# Side-chain replacements in an antibody against a RelE/ParE family toxin

This site on a type II toxin-antitoxin system RelE/ParE family toxin poses a mixed chemical problem. A tryptophan and several aliphatic side chains lie among arginines and acidic residues, so a binder must cover greasy surface without stranding charged groups away from water. The binder here is an antibody Fv, with a heavy and a light chain.

Target sequence: MYRVEVKPSVWKDLRRLPAGMVARIRRWIDSLASNPFPNQCVKLSNAERLWRIRVGDYRIVYEVDTAARLVIVYYVRHRREVYRGI

Starting design: VH: QVQLQQSGPRLVRPSQTLSLTCAISGDSITHMWYAWSWIRQSPSRGLEWLGRTYSQSPEYNDYAVSVKSRITVNPDTSRNQFTLQLNSVTPEDTALYYCAREGLGDSDSPGTFHYWGQGTLVTVSS VL: QSALTQPASVSGSPGQSITISCTGTSSDFGSYGYVSWYQQHPDKAPKVLLYEVSKRPSGVSSRFSGSKSGNTASLTISGLQAEDQADYHCSSDTSSGLIVFGGGTKLTVL

All structures and outcomes here come from computation, and none from measurement. Residues are numbered sequentially along each chain, without a standard antibody scheme. Each trial is made from, and compared with, the best design so far, called the parent sequence.

Trial 1. Heavy Tyr60 to Phe, light Ser31 to Ile and light Asp93 to Trp are made together. On the target, the tyrosine rests against Pro8, the serine hydrogen-bonds to the Arg15 backbone, and the aspartate forms a salt bridge with Arg15. For these replacements, predicted binding is lower. The variant cannot be placed reliably on the target, so its contacts are unknown. Removing two polar partners of target Arg15 is a plausible cost.

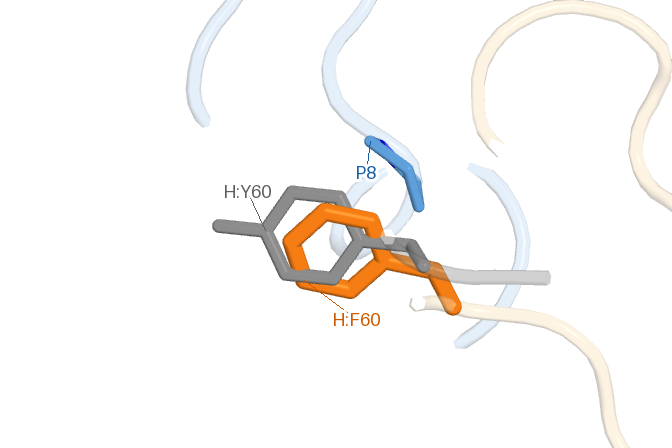
Heavy Tyr60 to Phe beside target Pro8, with the old side chain in gray, the new one in orange and the target in blue. These views use one predicted model apiece and draw its polar contacts as dashes; the text follows the consensus of the predictions, so the two can differ.

Trial 2. Heavy Trp33 to Glu changes a CDR-H1 residue that lies against target Trp11, Leu14, Arg26 and Ile29 and hydrogen-bonds to target Asp30. The variant is predicted to perform worse than the parent sequence. No dependable complex emerges. Glutamate probably suits this spot poorly because it gives up a broad nonpolar ring and brings negative charge toward target Asp30.

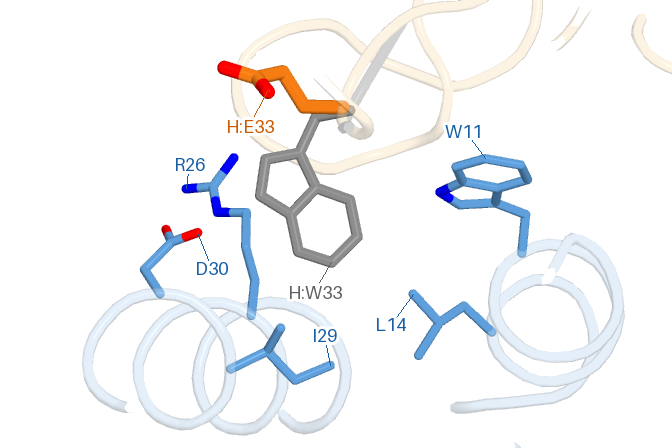
Heavy Trp33 to Glu, overlaid on the earlier design's pose, with target Trp11, Leu14, Arg26, Ile29 and Asp30.

Trial 3. Heavy Tyr60 to Phe returns, now with light Asp93 to Gln, altering the residues that touch target Pro8 and pair with target Arg15, respectively. As a result, predicted affinity decreases. The binding geometry is again uncertain. Neutral glutamine cannot keep the salt bridge, which may matter, but this trial and the first also remove the same tyrosine hydroxyl, so the two effects cannot be separated.

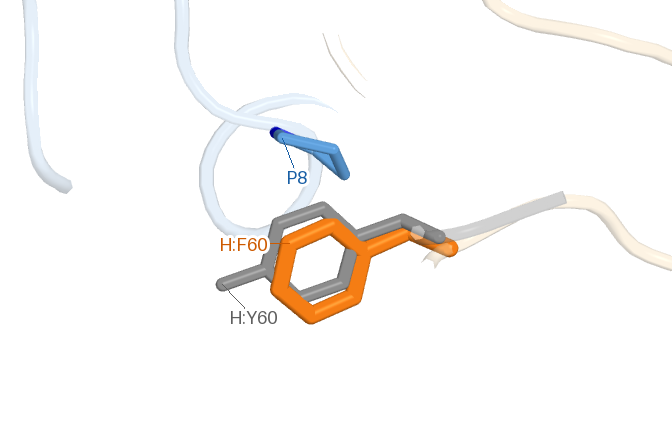
Heavy Tyr60 to Phe next to target Pro8.

Trial 4. Heavy Leu104 to Trp and heavy Ser107 to Asp both fall in CDR-H3, where the leucine touches target Trp11 and the serine hydrogen-bonds to target Arg26. The pair is predicted to make the antibody far more potent at binding than the parent sequence. Heavy Trp104 spans target Trp11, Leu14, Val22 and Arg26 and makes a backbone hydrogen bond to that arginine, while heavy Asp107 has no lasting contact. Nearby, heavy Trp33 gains packing with target Val6, heavy Ala35 with target Trp11, and light Asp93 with target Arg15. The indole probably fills space that leucine leaves open, although neither replacement is tested alone. Both are carried forward.

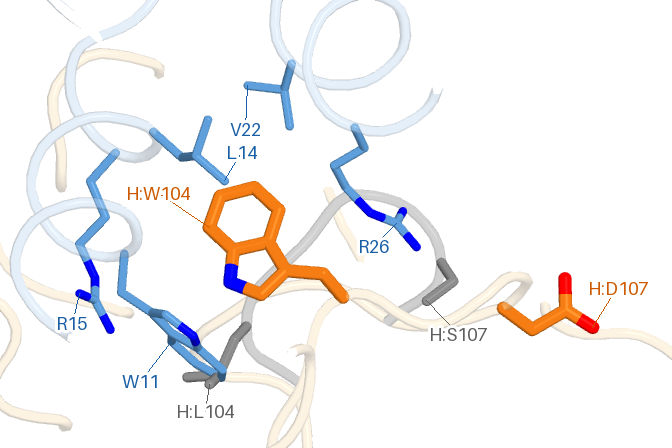
Heavy Leu104 to Trp and heavy Ser107 to Asp, with target Trp11, Leu14, Arg15, Val22 and Arg26.

Trial 5. Heavy Trp33 to Tyr exchanges one aromatic ring for another. The tryptophan now covers target Val6, Leu14, Arg26 and Ile29 and hydrogen-bonds to target Asp30. Computation places the variant far below the parent sequence. Tyrosine keeps the hydrogen bond but lies only against target Arg26 and Asp30, and heavy Met32, Gln56 and Trp104 each lose some packing. Salt bridges appear from heavy Asp62 to target Lys12 and from heavy Asp106 to target Arg26, yet they apparently cannot repay the lost hydrophobic contact.

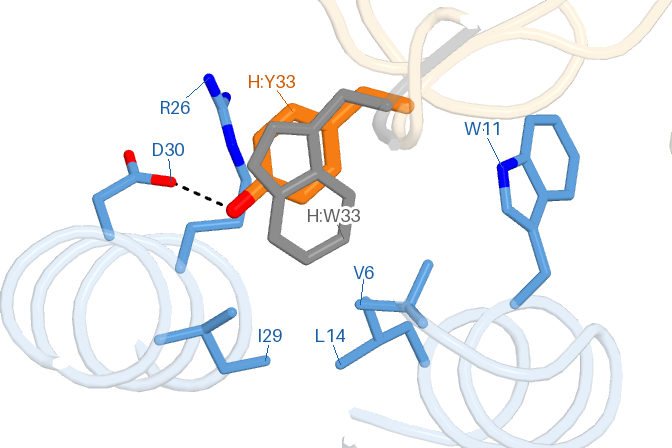
Heavy Trp33 to Tyr among target Val6, Trp11, Leu14, Arg26, Ile29 and Asp30.

Trial 6. The heavy chain takes Met32 to Tyr, Gln56 to Lys and Pro110 to Ile. On the target, the methionine touches Val4, Glu5, Val6, Ile29 and Asp30 and makes a backbone hydrogen bond to Trp11, while the glutamine meets Glu5 and the proline meets Arg15. The predicted binding outlook is positive. Heavy Tyr32 lies on target Val4 and Val6 and hydrogen-bonds to target Asp30, and heavy Ile110 reaches target Trp11. Heavy Lys56 sits near the like charge of target Arg3. The new bond and packing may outweigh that repulsion, but credit belongs to the set. All three enter the parent sequence.

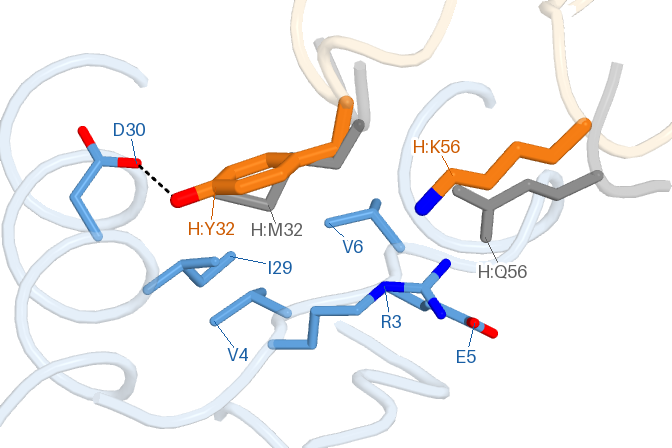
Heavy Met32 to Tyr and heavy Gln56 to Lys, with target Arg3, Val4, Glu5, Val6, Ile29 and Asp30.

Trial 7. Heavy Tyr32 to Trp enlarges the ring that links target Val4 and Val6 with target Asp30. For this replacement, modelled binding is far lower. The new tryptophan keeps the hydrogen bond and covers target Val6, Leu14, Arg26 and Ile29. Its neighbour, heavy Trp33, loses target Leu14 and Ile29 along with its own bond to target Asp30. The two indoles seem to compete for the same patch.

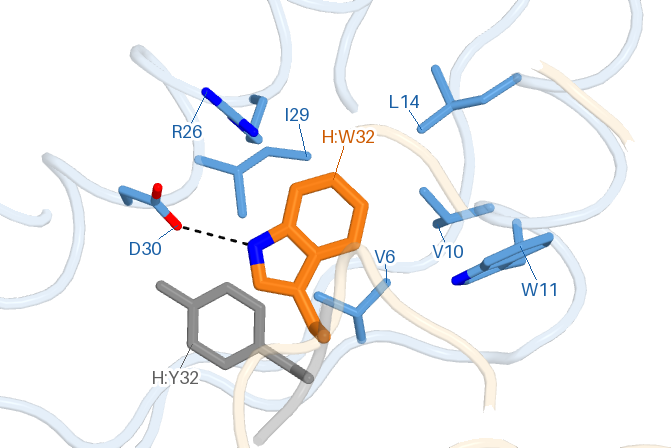
Heavy Tyr32 to Trp near target Val6, Trp11, Leu14, Arg26, Ile29 and Asp30.

Trial 8. Heavy Tyr32 to Ile puts a branched aliphatic group where the ring meets target Val4, Val6 and Asp30. In the prediction, this variant performs worse than the parent sequence. Isoleucine still touches both valines but cannot hydrogen-bond to the aspartate, which suggests that tyrosine's reach and hydroxyl add something beyond nonpolar cover.

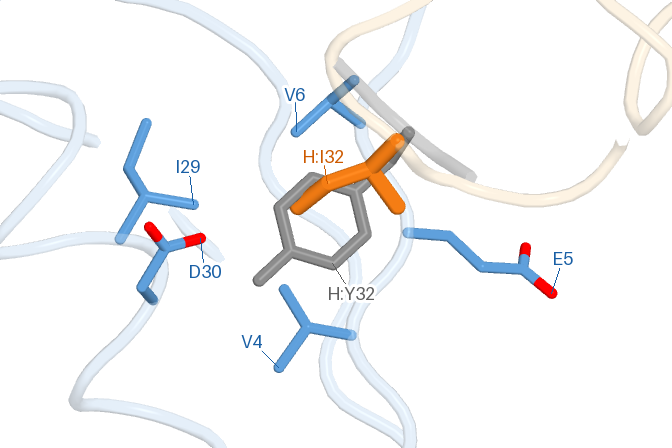
Heavy Tyr32 to Ile with target Val4, Glu5, Val6, Ile29 and Asp30.

Trial 9. Heavy Tyr60 to Lys and heavy Gly105 to His accompany light Tyr32 to Val. Heavy Tyr60 rests on target Pro8, and the glycine only grazes target Arg26. Light Tyr32 lies along target Arg16, Leu17 and Pro18, hydrogen-bonding to that arginine's backbone. With these replacements, computed affinity decreases. Both heavy positions keep their contacts, whereas light Val32 loses the hydrogen bond and target Pro18. The shorter light-chain residue may be responsible, though it is not tested alone, and added packing of heavy Ile110 on target Leu14 and Arg15 does not rescue the variant.

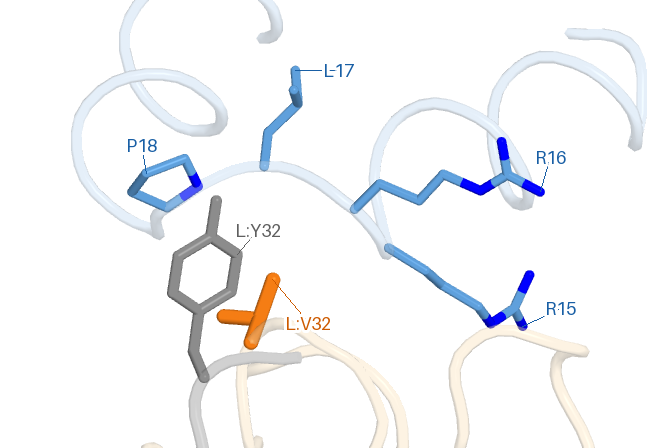
Light Tyr32 to Val alongside target Arg15, Arg16, Leu17 and Pro18.

Trial 10. Heavy Lys56 to Pro is paired with heavy Trp104 to Phe. The lysine is near target Arg3, and the tryptophan spans target Trp11, Leu14, Val22 and Arg26. The pair is expected to leave the antibody less potent at binding than the parent sequence. Proline makes no persistent contact, while phenylalanine loses target Trp11 and the backbone hydrogen bond to target Arg26. The smaller ring probably fills the site less well, although proline could also disturb CDR-H2.

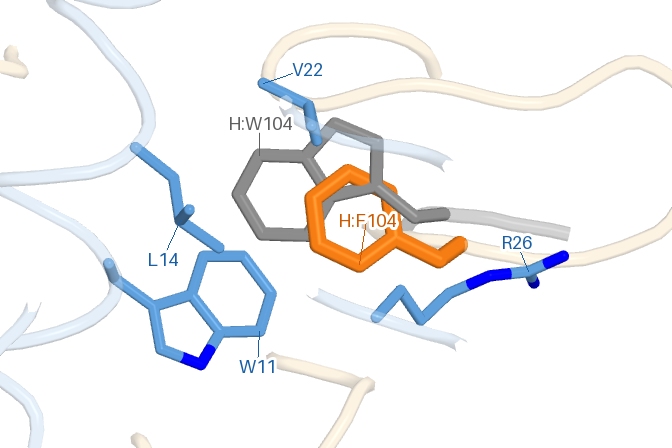
Heavy Trp104 to Phe among target Trp11, Leu14, Val22 and Arg26.

Trial 11. The replacements are heavy Tyr54 to Asp, light Tyr32 to Asp and light Tyr34 to Asn. On the target, the first tyrosine leans on Trp11, the second runs from Arg16 to Pro18, and the third brushes Ala19. Modelling puts this variant far below the parent sequence. It yields no trustworthy pose. Stripping away these rings probably costs more packing than acidic groups can recover near the target's arginines.

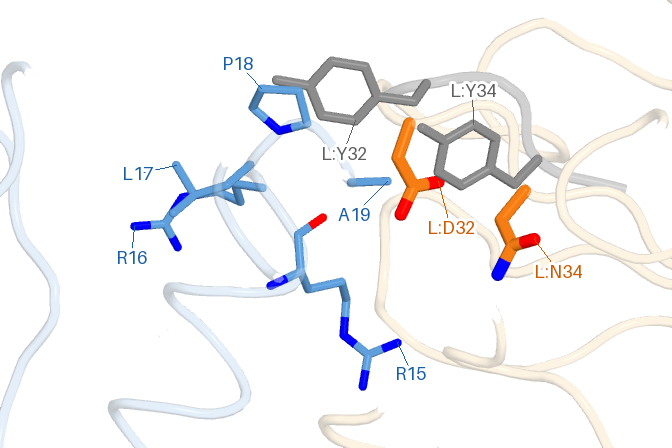
Light Tyr32 to Asp and light Tyr34 to Asn, overlaid on the earlier design's pose, with target Arg15 through Ala19.

Trial 12. Heavy Tyr32 to Glu comes with heavy Gly105 to Glu. The tyrosine contacts target Val4, Val6 and Asp30, and the glycine skims target Arg26. The computed binding outlook is strongly negative. The complex is too uncertain to read, but a carboxylate at heavy position 32 would plausibly be ill matched to valines and an aspartate. Losing the flexible glycine may contribute too.

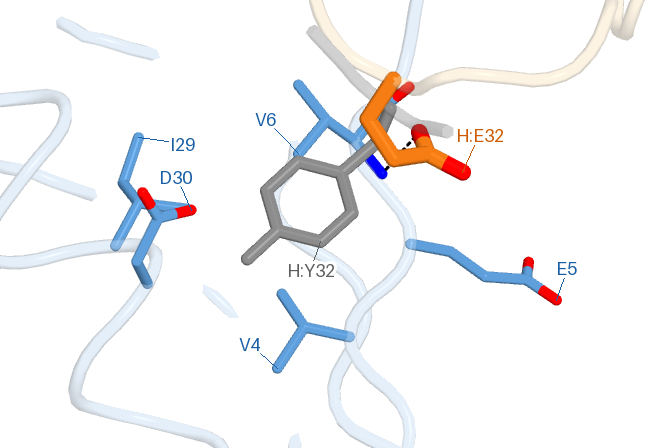
Heavy Tyr32 to Glu with target Val4, Glu5, Val6, Ile29 and Asp30.

Trial 13. Heavy Tyr32 to Asn joins heavy Tyr34 to Glu and light Tyr34 to Gln. The first tyrosine bridges target Val4, Val6 and Asp30, while the others lightly touch target Trp11 and Ala19, respectively. For this combination, predicted binding is far lower. Heavy Asn32 keeps target Val6 and makes backbone-mediated hydrogen bonds with target Val4 and Trp11, but loses target Asp30. Heavy Glu34 stays marginal, and light Gln34 has no stable partner. A new salt bridge joins heavy Glu102 to target Arg15, yet the added polar contacts seem a poor exchange for the rings.

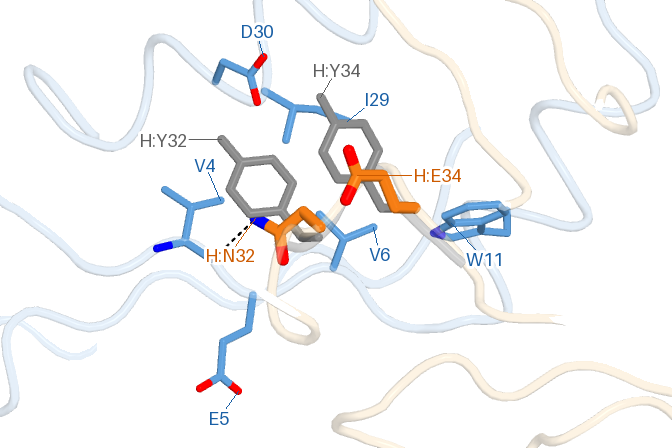
Heavy Tyr32 to Asn and heavy Tyr34 to Glu, with target Val4, Glu5, Val6, Trp11, Ile29 and Asp30.

Trial 14. Heavy Ile110 to Gln changes a CDR-H3 residue that sits against target Trp11. The variant is predicted to perform better than the parent sequence. Glutamine keeps that packing, hydrogen-bonds to the target Trp11 backbone and touches target Arg15. Light Tyr34 also gains a hydrogen bond to the backbone of target Ala19. Glutamine's methylene groups probably preserve the cover while its amide supplies a bond that isoleucine cannot. The replacement is carried forward.

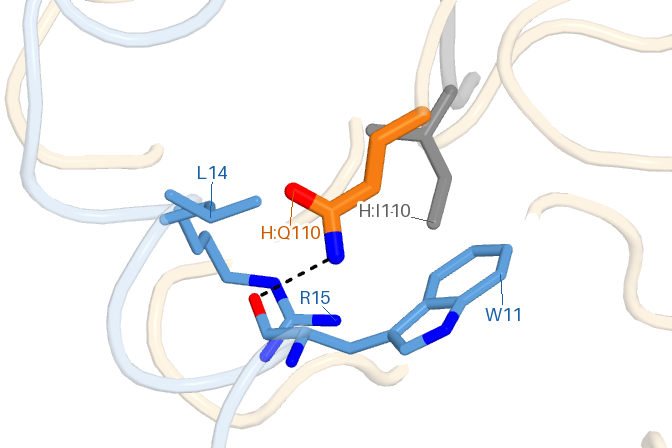
Heavy Ile110 to Gln beside target Trp11, Leu14 and Arg15.

Trial 15. Light Ser95 to Tyr alters a CDR-L3 residue at the fringe of target Arg15. With this replacement, predicted affinity roughly holds. The tyrosine only grazes target Arg15 and Arg16, so its extra bulk apparently buries little. The parent sequence stays unchanged.

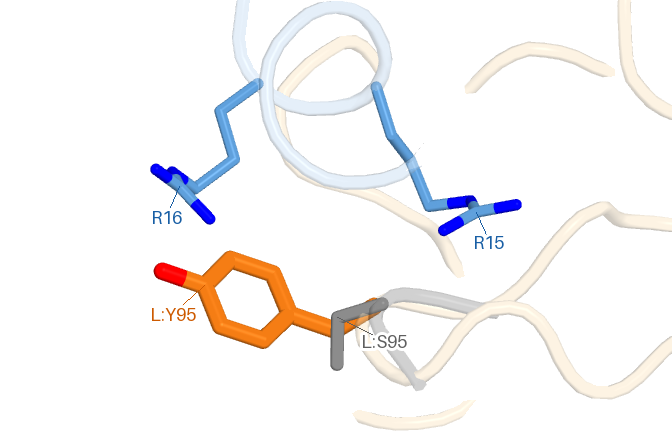
Light Ser95 to Tyr near target Arg15 and Arg16.

The best design overall comes from trial 14. It carries Met32 to Tyr, Gln56 to Lys, Leu104 to Trp, Ser107 to Asp and Pro110 to Gln, all in the heavy chain. It is predicted to bind far better than the starting design, and its interface is modelled with confidence.

Final design: VH: QVQLQQSGPRLVRPSQTLSLTCAISGDSITHYWYAWSWIRQSPSRGLEWLGRTYSKSPEYNDYAVSVKSRITVNPDTSRNQFTLQLNSVTPEDTALYYCAREGWGDDDSQGTFHYWGQGTLVTVSS VL: QSALTQPASVSGSPGQSITISCTGTSSDFGSYGYVSWYQQHPDKAPKVLLYEVSKRPSGVSSRFSGSKSGNTASLTISGLQAEDQADYHCSSDTSSGLIVFGGGTKLTVL

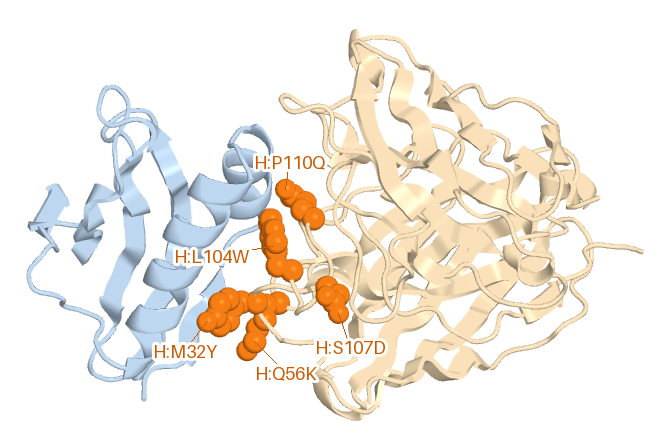
The whole final complex, with the target in pale blue, the binder in pale orange and the side chains that differ from the start as orange spheres.

The predictions favor an aromatic core over this target's nonpolar patch. Heavy Trp33 covers target Val6, Leu14, Arg26 and Ile29, and heavy Trp104 covers target Trp11, Leu14, Val22 and Arg26. Heavy position 32 favors tyrosine, which reaches the target's strand valines and Asp30 without displacing heavy Trp33. Heavy position 110 favors glutamine, which both packs and bonds to the target backbone.

Around that core, the favored design keeps heavy Tyr54 and Tyr60 on target Pro8, light Tyr32 and Tyr34 along target Arg16 to Ala19, and light Asp93 paired with target Arg15. Heavy Lys56 pairs with target Glu5 in the final model. These outer preferences are less certain, since those positions change only in combinations. The predictions disfavor smaller rings at the core tryptophans, a competing tryptophan at heavy position 32, acidic side chains facing target Asp30, and giving up aromatic packing even when salt bridges appear elsewhere.